# Side-chain replacements in a nanobody against a Rap1a domain protein

The target is a Rap1a immunity protein domain-containing protein from Nitrosococcus: MANHKFKTLTLGLWLYLLLPQIAWSDFQNGNQLLKNCTAKNDIQAKAYCIGYVAAIADVLGVGDREIGGWYACLPSHATQGDVVEIAVNWLKKHPSVRGEGASDIAAHALAKAFPCTPTP

The starting binder is a 124-residue nanobody: QVQLVESGGGLVQTGDSLRLSCAASGRTSGIIIMGWFRQAPGKERELVAAIEWKVGDTYYADFAKGRFTISRDNAKNMLYLRMSSLKPEDTAVYYCAAMERYRNIVPPEEYDYWGQGTQVTVSS

Computed backbone of the complex, before any changes:
């Protein structure tokens, strides 16, 4: 029979296997991003929205970077307002994905709005 | 690594319907597009249909529009292709494919993972 030390180790492994598999989760999901981006009379929420989406757009605008597997080809004249509007419209169109991390959602939205190759 | 396994191929008659299935296993969390390709004898592998895994948006080759339907079940990690009104020209090996990085949905070289294929033969 295994000693107390062996039982403790096997119990710890069982507890690890029973825990949900926690992958890295963004600081906000699509629900929170949509709430912040559409907030009325809340300057802090709007600033968080704009800064978040603009940062995603900045990464994608380098040209050789992807977020969540998505590449985008932003035109040089795209504004912060443009990219926020794109992300908001995407979130409104796809309520089923709002529980996902906001970075992948915003990147997907921008890739659809500014594809690097024509879609068929 | 991702493993893709197709099933549901076989010999059918012109006009018949057939449903292909593809089971995805392994580290599937990075998949953003899945698709079906086919390769007829003496021809190059070509896109049949693709689906954006999270949002469900679909893309079809012209020959497939109106006859084939791609769908998925995220909970089971299953991809499907329902083929109806089958013609002898649809005879090919059908492949399931998955992509983790999106630049272009059409070329086979954009897809990172491939199944071994399932034969579909449509007789006159």

At the start, the nanobody's CDR1 and CDR3 meet the target's loop at Gly69, Trp70 and Tyr71, and CDR3 also reaches the target's C-terminal tail. CDR2 faces the target's Glu100 and a largely helical surface bearing Trp90, His94, His108 and Lys112.

None of these binders has been made or assayed, so all structures and binding effects are predictions. Numbering runs sequentially along each chain and follows no antibody scheme. Every replacement is in the nanobody, and each design is compared with its parent, the best design so far.

## Asp57Ser + Tyr102Trp

Asp57 in CDR2 forms a salt bridge with the target's Lys112. Tyr102 in CDR3 rests on the target's Trp70 and hydrogen-bonds to Gly69, backbone to backbone. Predicted affinity is much lower, and no reliable complex emerges. The lost charge, the bulkier ring or both could be responsible.

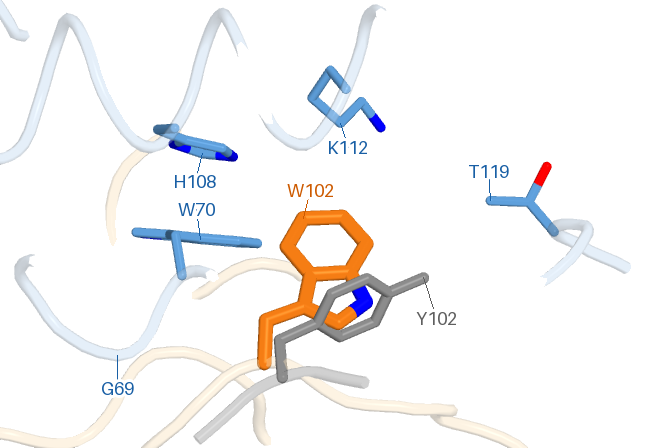
Tyr102Trp overlaid on the parent's pose near the target's Gly69, Trp70 and Lys112, with the old side chain gray, the new one orange and target residues blue. The close-ups each come from a single predicted structure, whose polar contacts are dashed; only those that persist from model to model count as bonds in the text.

## Ile32Val

Ile32 in CDR1 lies against the target's Gly69 and Trp70. Predicted affinity is about the same, and the parent stays. Valine keeps Trp70 but loses Gly69, suggesting that the extra reach of isoleucine adds little.

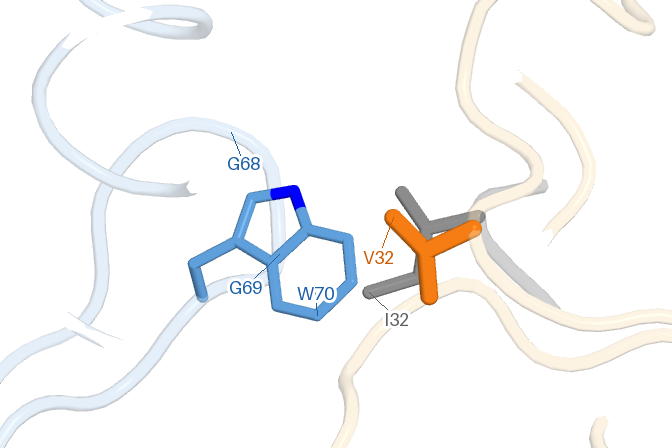
Ile32Val beside the target's Gly68, Gly69 and Trp70.

## Ile105Lys

The nanobody's Ile105, in CDR3, touches the target's Pro120. Lysine is expected to reduce affinity sharply, and the binder's placement becomes uncertain. A charged side chain may suit this nonpolar contact poorly, or may disturb CDR3 itself.

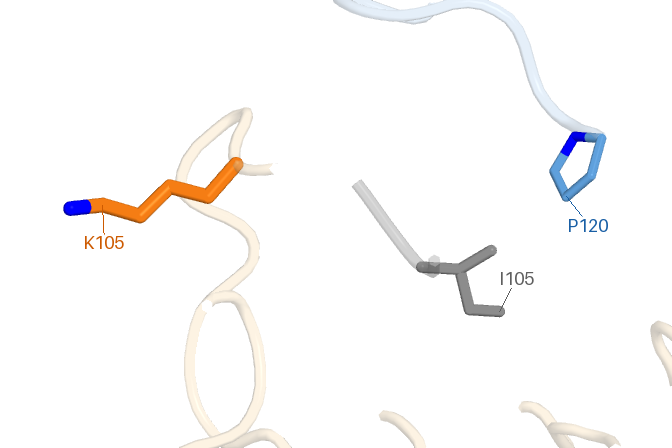
Ile105Lys overlaid on the parent's pose near the target's Pro120.

## Glu110Tyr

Glu110 in CDR3 has no lasting contact with the target. Predicted affinity is higher with tyrosine, and this design becomes the parent.

Tyr110 packs against the target's Pro118 and hydrogen-bonds to the backbone of Thr117. Aromatic rings sit well on proline, which plausibly explains the gain. The interface also shifts: the nanobody's Arg103 and Asn104 release the target's Thr117, and its Ile105 leaves Pro120. In CDR2, Asp57 engages the target's His94, and Lys54 packs against Glu100.

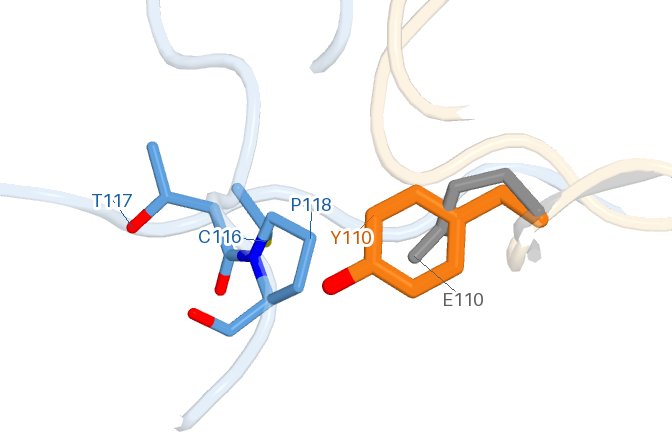
Glu110Tyr near the target's Cys116, Thr117 and Pro118, with the earlier binder overlaid on the new pose.

## Asp57His + Asn104Ser

Asp57 now touches and hydrogen-bonds to the target's His94. Asn104 in CDR3 lies on the target's Pro115 and Cys116, bonding to the latter's backbone. Together, the replacements are expected to reduce affinity greatly.

His57 rests on the target's Trp90 instead, while Ser104 holds nothing consistently. The nanobody's Arg101 and Tyr102 also lose contacts with the target's Tyr71. Both replacements give up a hydrogen bond, so neither can be singled out.

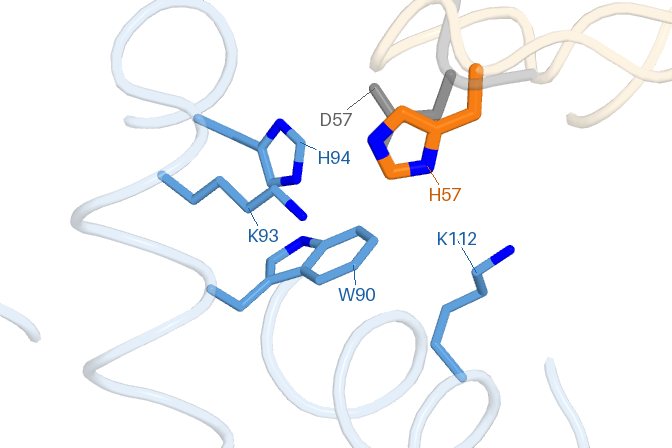
Asp57His among the target's Trp90, Lys93, His94 and Lys112.

## Asp57Met

Here Asp57, the partner of the target's His94, changes alone. Predicted affinity is far lower, with no dependable binding pose. Methionine offers neither a negative charge nor a good hydrogen-bond acceptor, a likely handicap beside histidine and lysines.

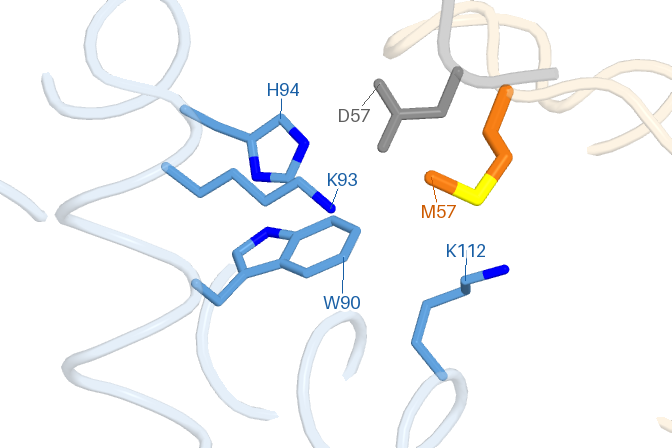
Asp57Met near the target's Trp90, Lys93, His94 and Lys112.

## Asp57Tyr

The aspartate bonded to the target's His94 gives way to an aromatic ring. This is expected to reduce affinity.

Tyr57 packs against the target's Trp90, His94 and Lys112 and hydrogen-bonds to Lys93 and His94. CDR3 shifts, gaining contacts with the target's Glu66, Thr117 and Pro120 but losing some with Tyr71 and Ala111. The extra packing apparently cannot offset the missing charge or that rearrangement.

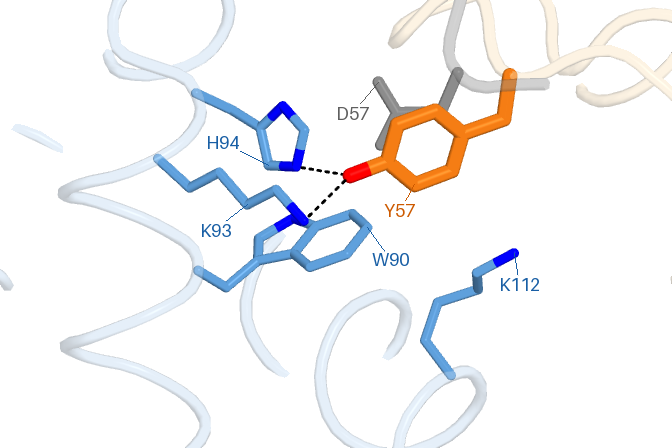
Asp57Tyr with the target's Trp90, Lys93, His94 and Lys112.

## Lys54Tyr

Lys54 in CDR2 lies against the target's Glu100 and forms a salt bridge with it. Predicted affinity is essentially unchanged, so the parent is retained. Tyr54 finds no stable partner, which suggests the salt bridge is worth little here, as is common for ion pairs exposed to water.

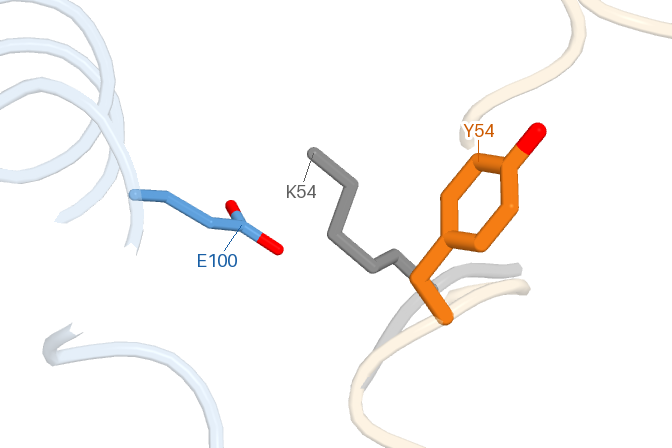
Lys54Tyr near the target's Glu100.

## Tyr110Val

The nanobody's Tyr110 contacts the target's Pro118 and the Thr117 backbone. With valine, predicted affinity is much lower and the complex is poorly defined. Valine is short and cannot hydrogen-bond through its side chain. Yet the original glutamate supported a complex without steady contact, so lost contacts are probably only part of the explanation.

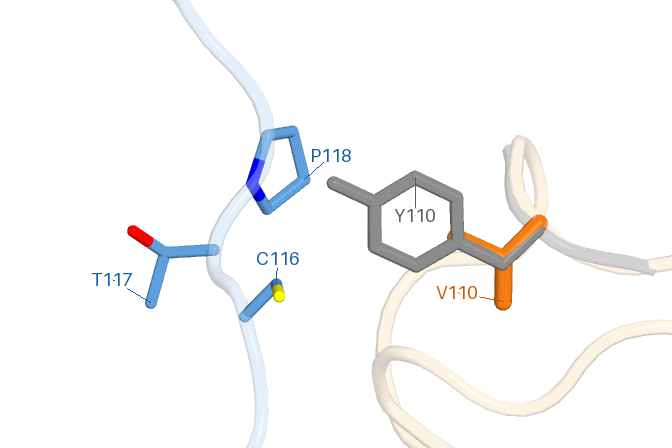
Tyr110Val overlaid on the parent's pose beside the target's Cys116, Thr117 and Pro118.

## Asp57Glu

Asp57, hydrogen-bonded to the target's His94, is lengthened by a methylene. The replacement is expected to leave affinity about level and is not carried forward.

Glu57 keeps the His94 bond, touches the target's Trp90 and forms a salt bridge with Lys93. Set beside methionine and tyrosine, this suggests that the carboxylate matters more than its exact reach.

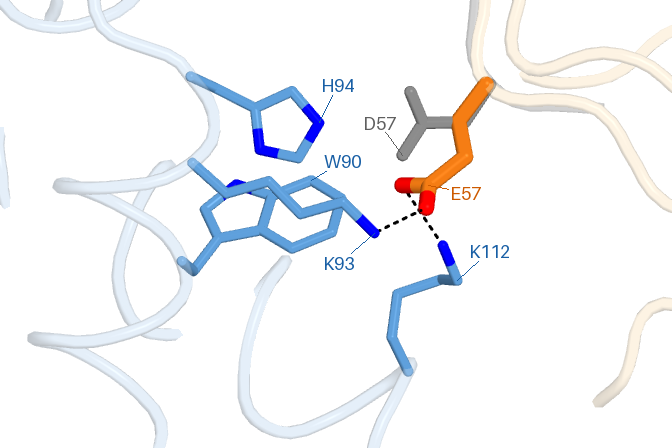
Asp57Glu alongside the target's Trp90, Lys93, His94 and Lys112.

## Asp57Ser + Tyr102Phe

In the parent, Asp57 holds the target's His94. Tyr102 pairs its backbone with the target's Gly69 and Tyr71 and packs against Trp70 and Ala111. Predicted affinity is far lower, and no convincing pose is found. Losing the acid could suffice, given the other results at 57, but the missing hydroxyl at 102 may also contribute.

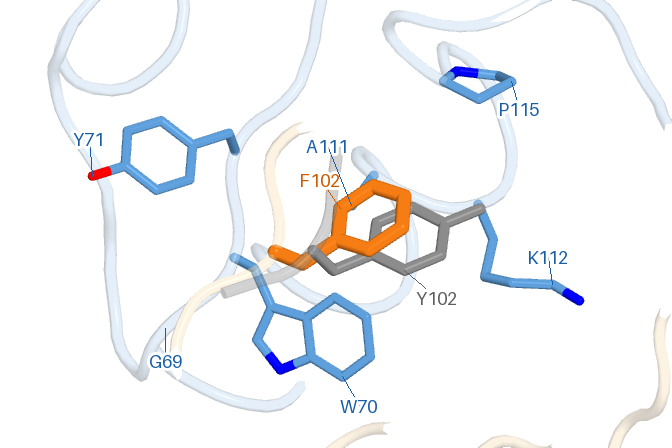
Tyr102Phe near the target's Gly69, Trp70, Tyr71 and Ala111.

## Lys54Leu + Asn104Ser

The nanobody's Lys54 pairs with the target's Glu100, and its Asn104 grips the target's Pro115 and Cys116. The combination is expected to reduce affinity substantially.

Leu54 packs against the target's Val97 and Glu100, but Ser104 only grazes Cys116 and Thr117, and the nanobody's Glu109 slips off Pro118. Since position 54 tolerates tyrosine, the shortened side chain at 104 is the likelier cause, though it is never tested alone.

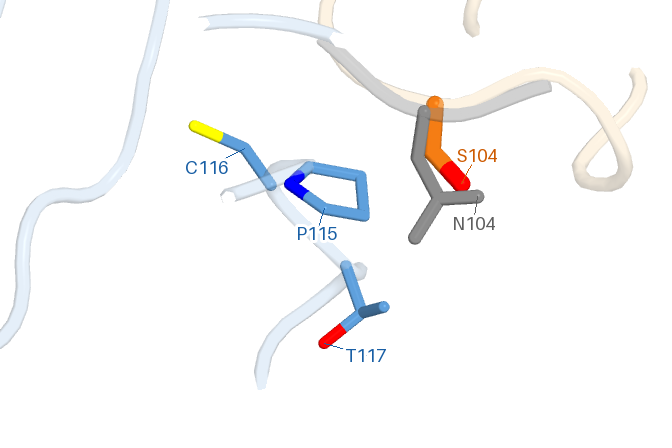
Asn104Ser beside the target's Pro115, Cys116 and Thr117.

## Val55Tyr

Val55 in CDR2 touches the target's His94 and His108. Tyrosine is expected to enhance affinity, and the design takes over as parent, with Tyr110 still in place.

Tyr55 nestles among the target's Trp70, Trp90, Val97, Glu100, Ile105 and His108, and hydrogen-bonds to the target's Asp104. It seems to fill a largely nonpolar hollow that valine is too small to occupy, while satisfying its hydroxyl. The nanobody's Ile33 also reaches the target's Trp70, its Lys54 gains a salt bridge to Asp104, and its Glu52 shifts its packing from Lys112 to His108.

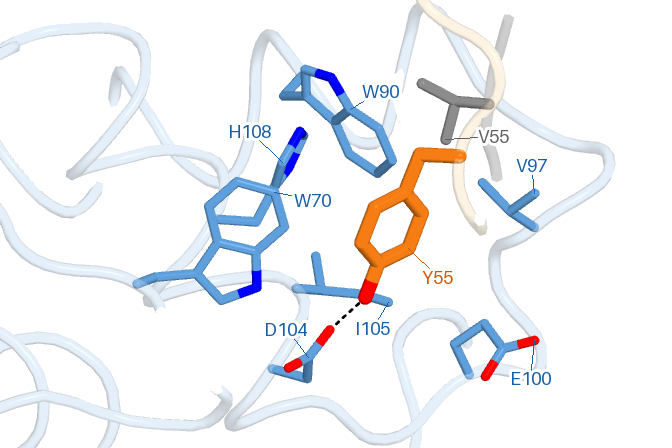
Val55Tyr among the target's Trp70, Trp90, Val97, Glu100, Asp104, Ile105 and His108.

## Arg101Tyr + Val106Asp

In CDR3, Arg101 leans on the target's Tyr71, while Val106 has no regular partner. Predicted affinity is higher, and both replacements pass into the new parent.

Tyr101 spreads across the target's Glu66, Gly69 and Tyr71, and the nanobody's Arg103 gains a hydrogen bond to Tyr71. Asp106 makes no steady contact. A flat ring covering the loop is the more visible explanation, but an indirect effect of Asp106 cannot be excluded.

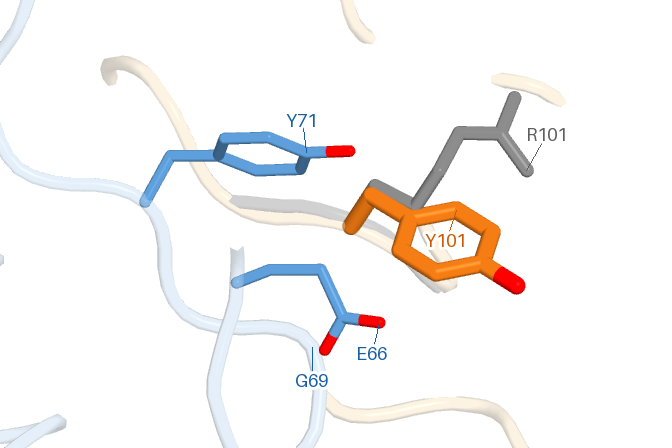
Arg101Tyr beside the target's Glu66, Gly69 and Tyr71.

## Gly30Ser + Tyr59Arg

Gly30 in CDR1 has no persistent target contact, and Tyr59 in CDR2 hydrogen-bonds to the target's Lys112. Predicted affinity hardly moves, and the parent stands.

Neither new residue engages the target. The nanobody's Glu52 now packs against the target's Lys112 and its Tyr110 against Thr117, while its Arg103 loses the bond to Tyr71. The Tyr59 bond appears dispensable, or else is compensated.

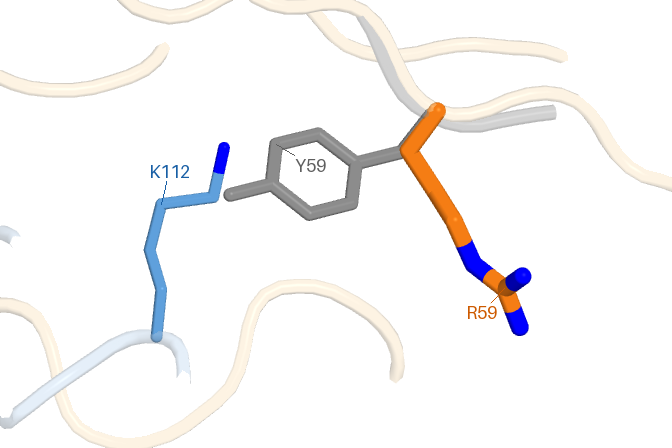
Tyr59Arg near the target's Lys112.

## Gly30Ser

The nanobody's Gly30, which does not engage the target, now changes by itself. No real change in affinity is expected, and the replacement is dropped. Serine also stays clear of the target, consistent with a position outside the interface.

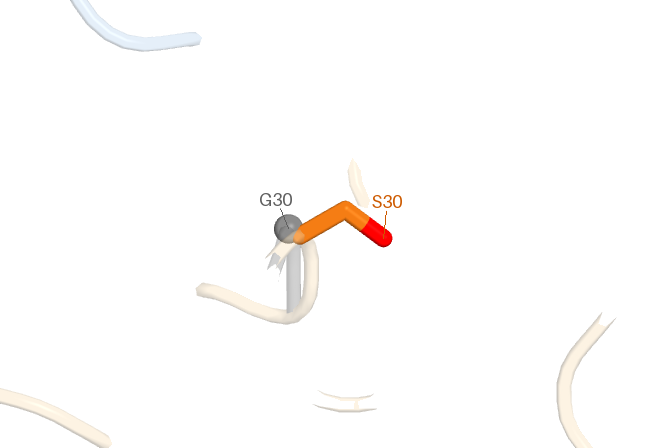
Gly30Ser, with no target residue close enough to draw.

## Glu109Asp

Glu109 in CDR3 rests against the target's Pro118. Predicted affinity is similar with aspartate, and the parent is kept. The shorter side chain loses that contact, which therefore seems minor.

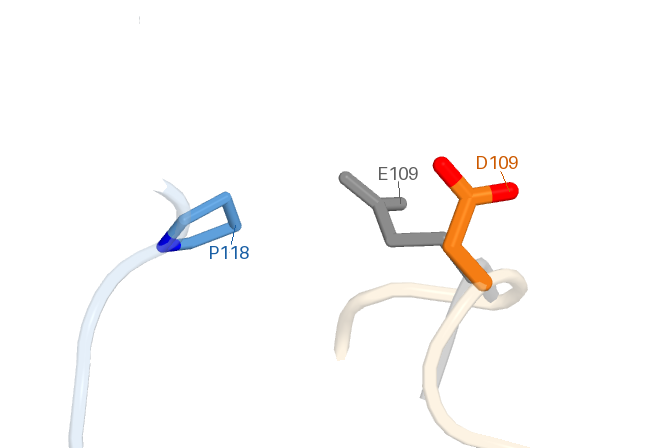
Glu109Asp near the target's Pro118.

## Tyr102Arg

The nanobody's Tyr102 packs against the target's Trp70 and Ala111, its backbone bonded to Gly69 and Tyr71. Arginine is expected to reduce affinity severely, and no well-defined complex results. Arginine could in principle make the same backbone bonds, so the tyrosine side chain probably supplies a fit that holds them in register.

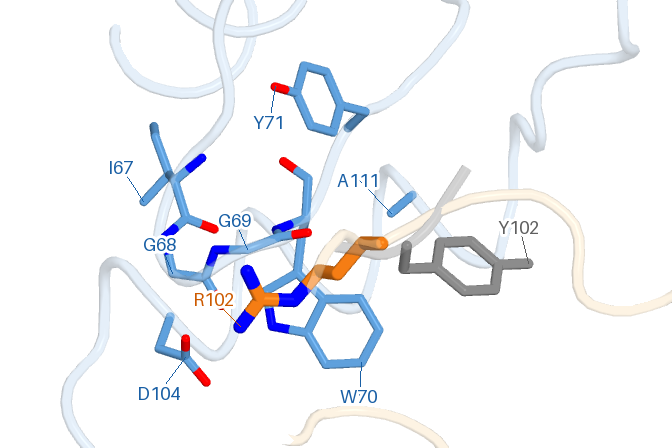
Tyr102Arg overlaid on the parent's pose near the target's Gly69, Trp70, Tyr71 and Ala111.

## The final design

The best design carries Val55Tyr + Arg101Tyr + Val106Asp + Glu110Tyr. Its predicted affinity is far higher than that of the starting nanobody, and its interface is modelled with confidence.

Its sequence is: QVQLVESGGGLVQTGDSLRLSCAASGRTSGIIIMGWFRQAPGKERELVAAIEWKYGDTYYADFAKGRFTISRDNAKNMLYLRMSSLKPEDTAVYYCAAMEYYRNIDPPEYYDYWGQGTQVTVSS

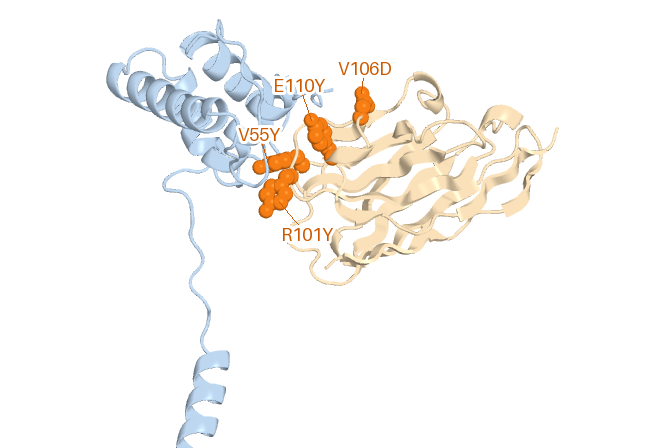
The whole final complex, with the target pale blue, the nanobody pale orange and the side chains that differ from the start as orange spheres.

## What this target wants from a binder

The predictions favor tyrosines on the target's nonpolar surfaces. The nanobody's Tyr55 fills the hollow by the target's Trp70 and Trp90 and bonds to Asp104. Its Tyr110 covers the target's Pro118, although the bond to Thr117 is absent from the final model. Its Tyr102 anchors the target's Gly69 to Tyr71 loop, and Tyr101 extends that coverage, with a benefit seen only alongside Asp106.

They also favor an acid at nanobody position 57, where aspartate finally bonds to the target's Trp90 and His94 and pairs with Lys112. Asn104 of the nanobody, against the target's Pro115 and Cys116, looks worth keeping, though that evidence comes from paired replacements.

In the nanobody, the predictions argue against uncharged residues at 57, arginine at 102, lysine at 105 and valine at 110. Positions 30, 32, 54, 59 and 109 each tolerate a change without predicted gain. Extra contacts alone are an unreliable guide: a ring is favored at 55, but not at 57, where it displaces an acid from a basic patch.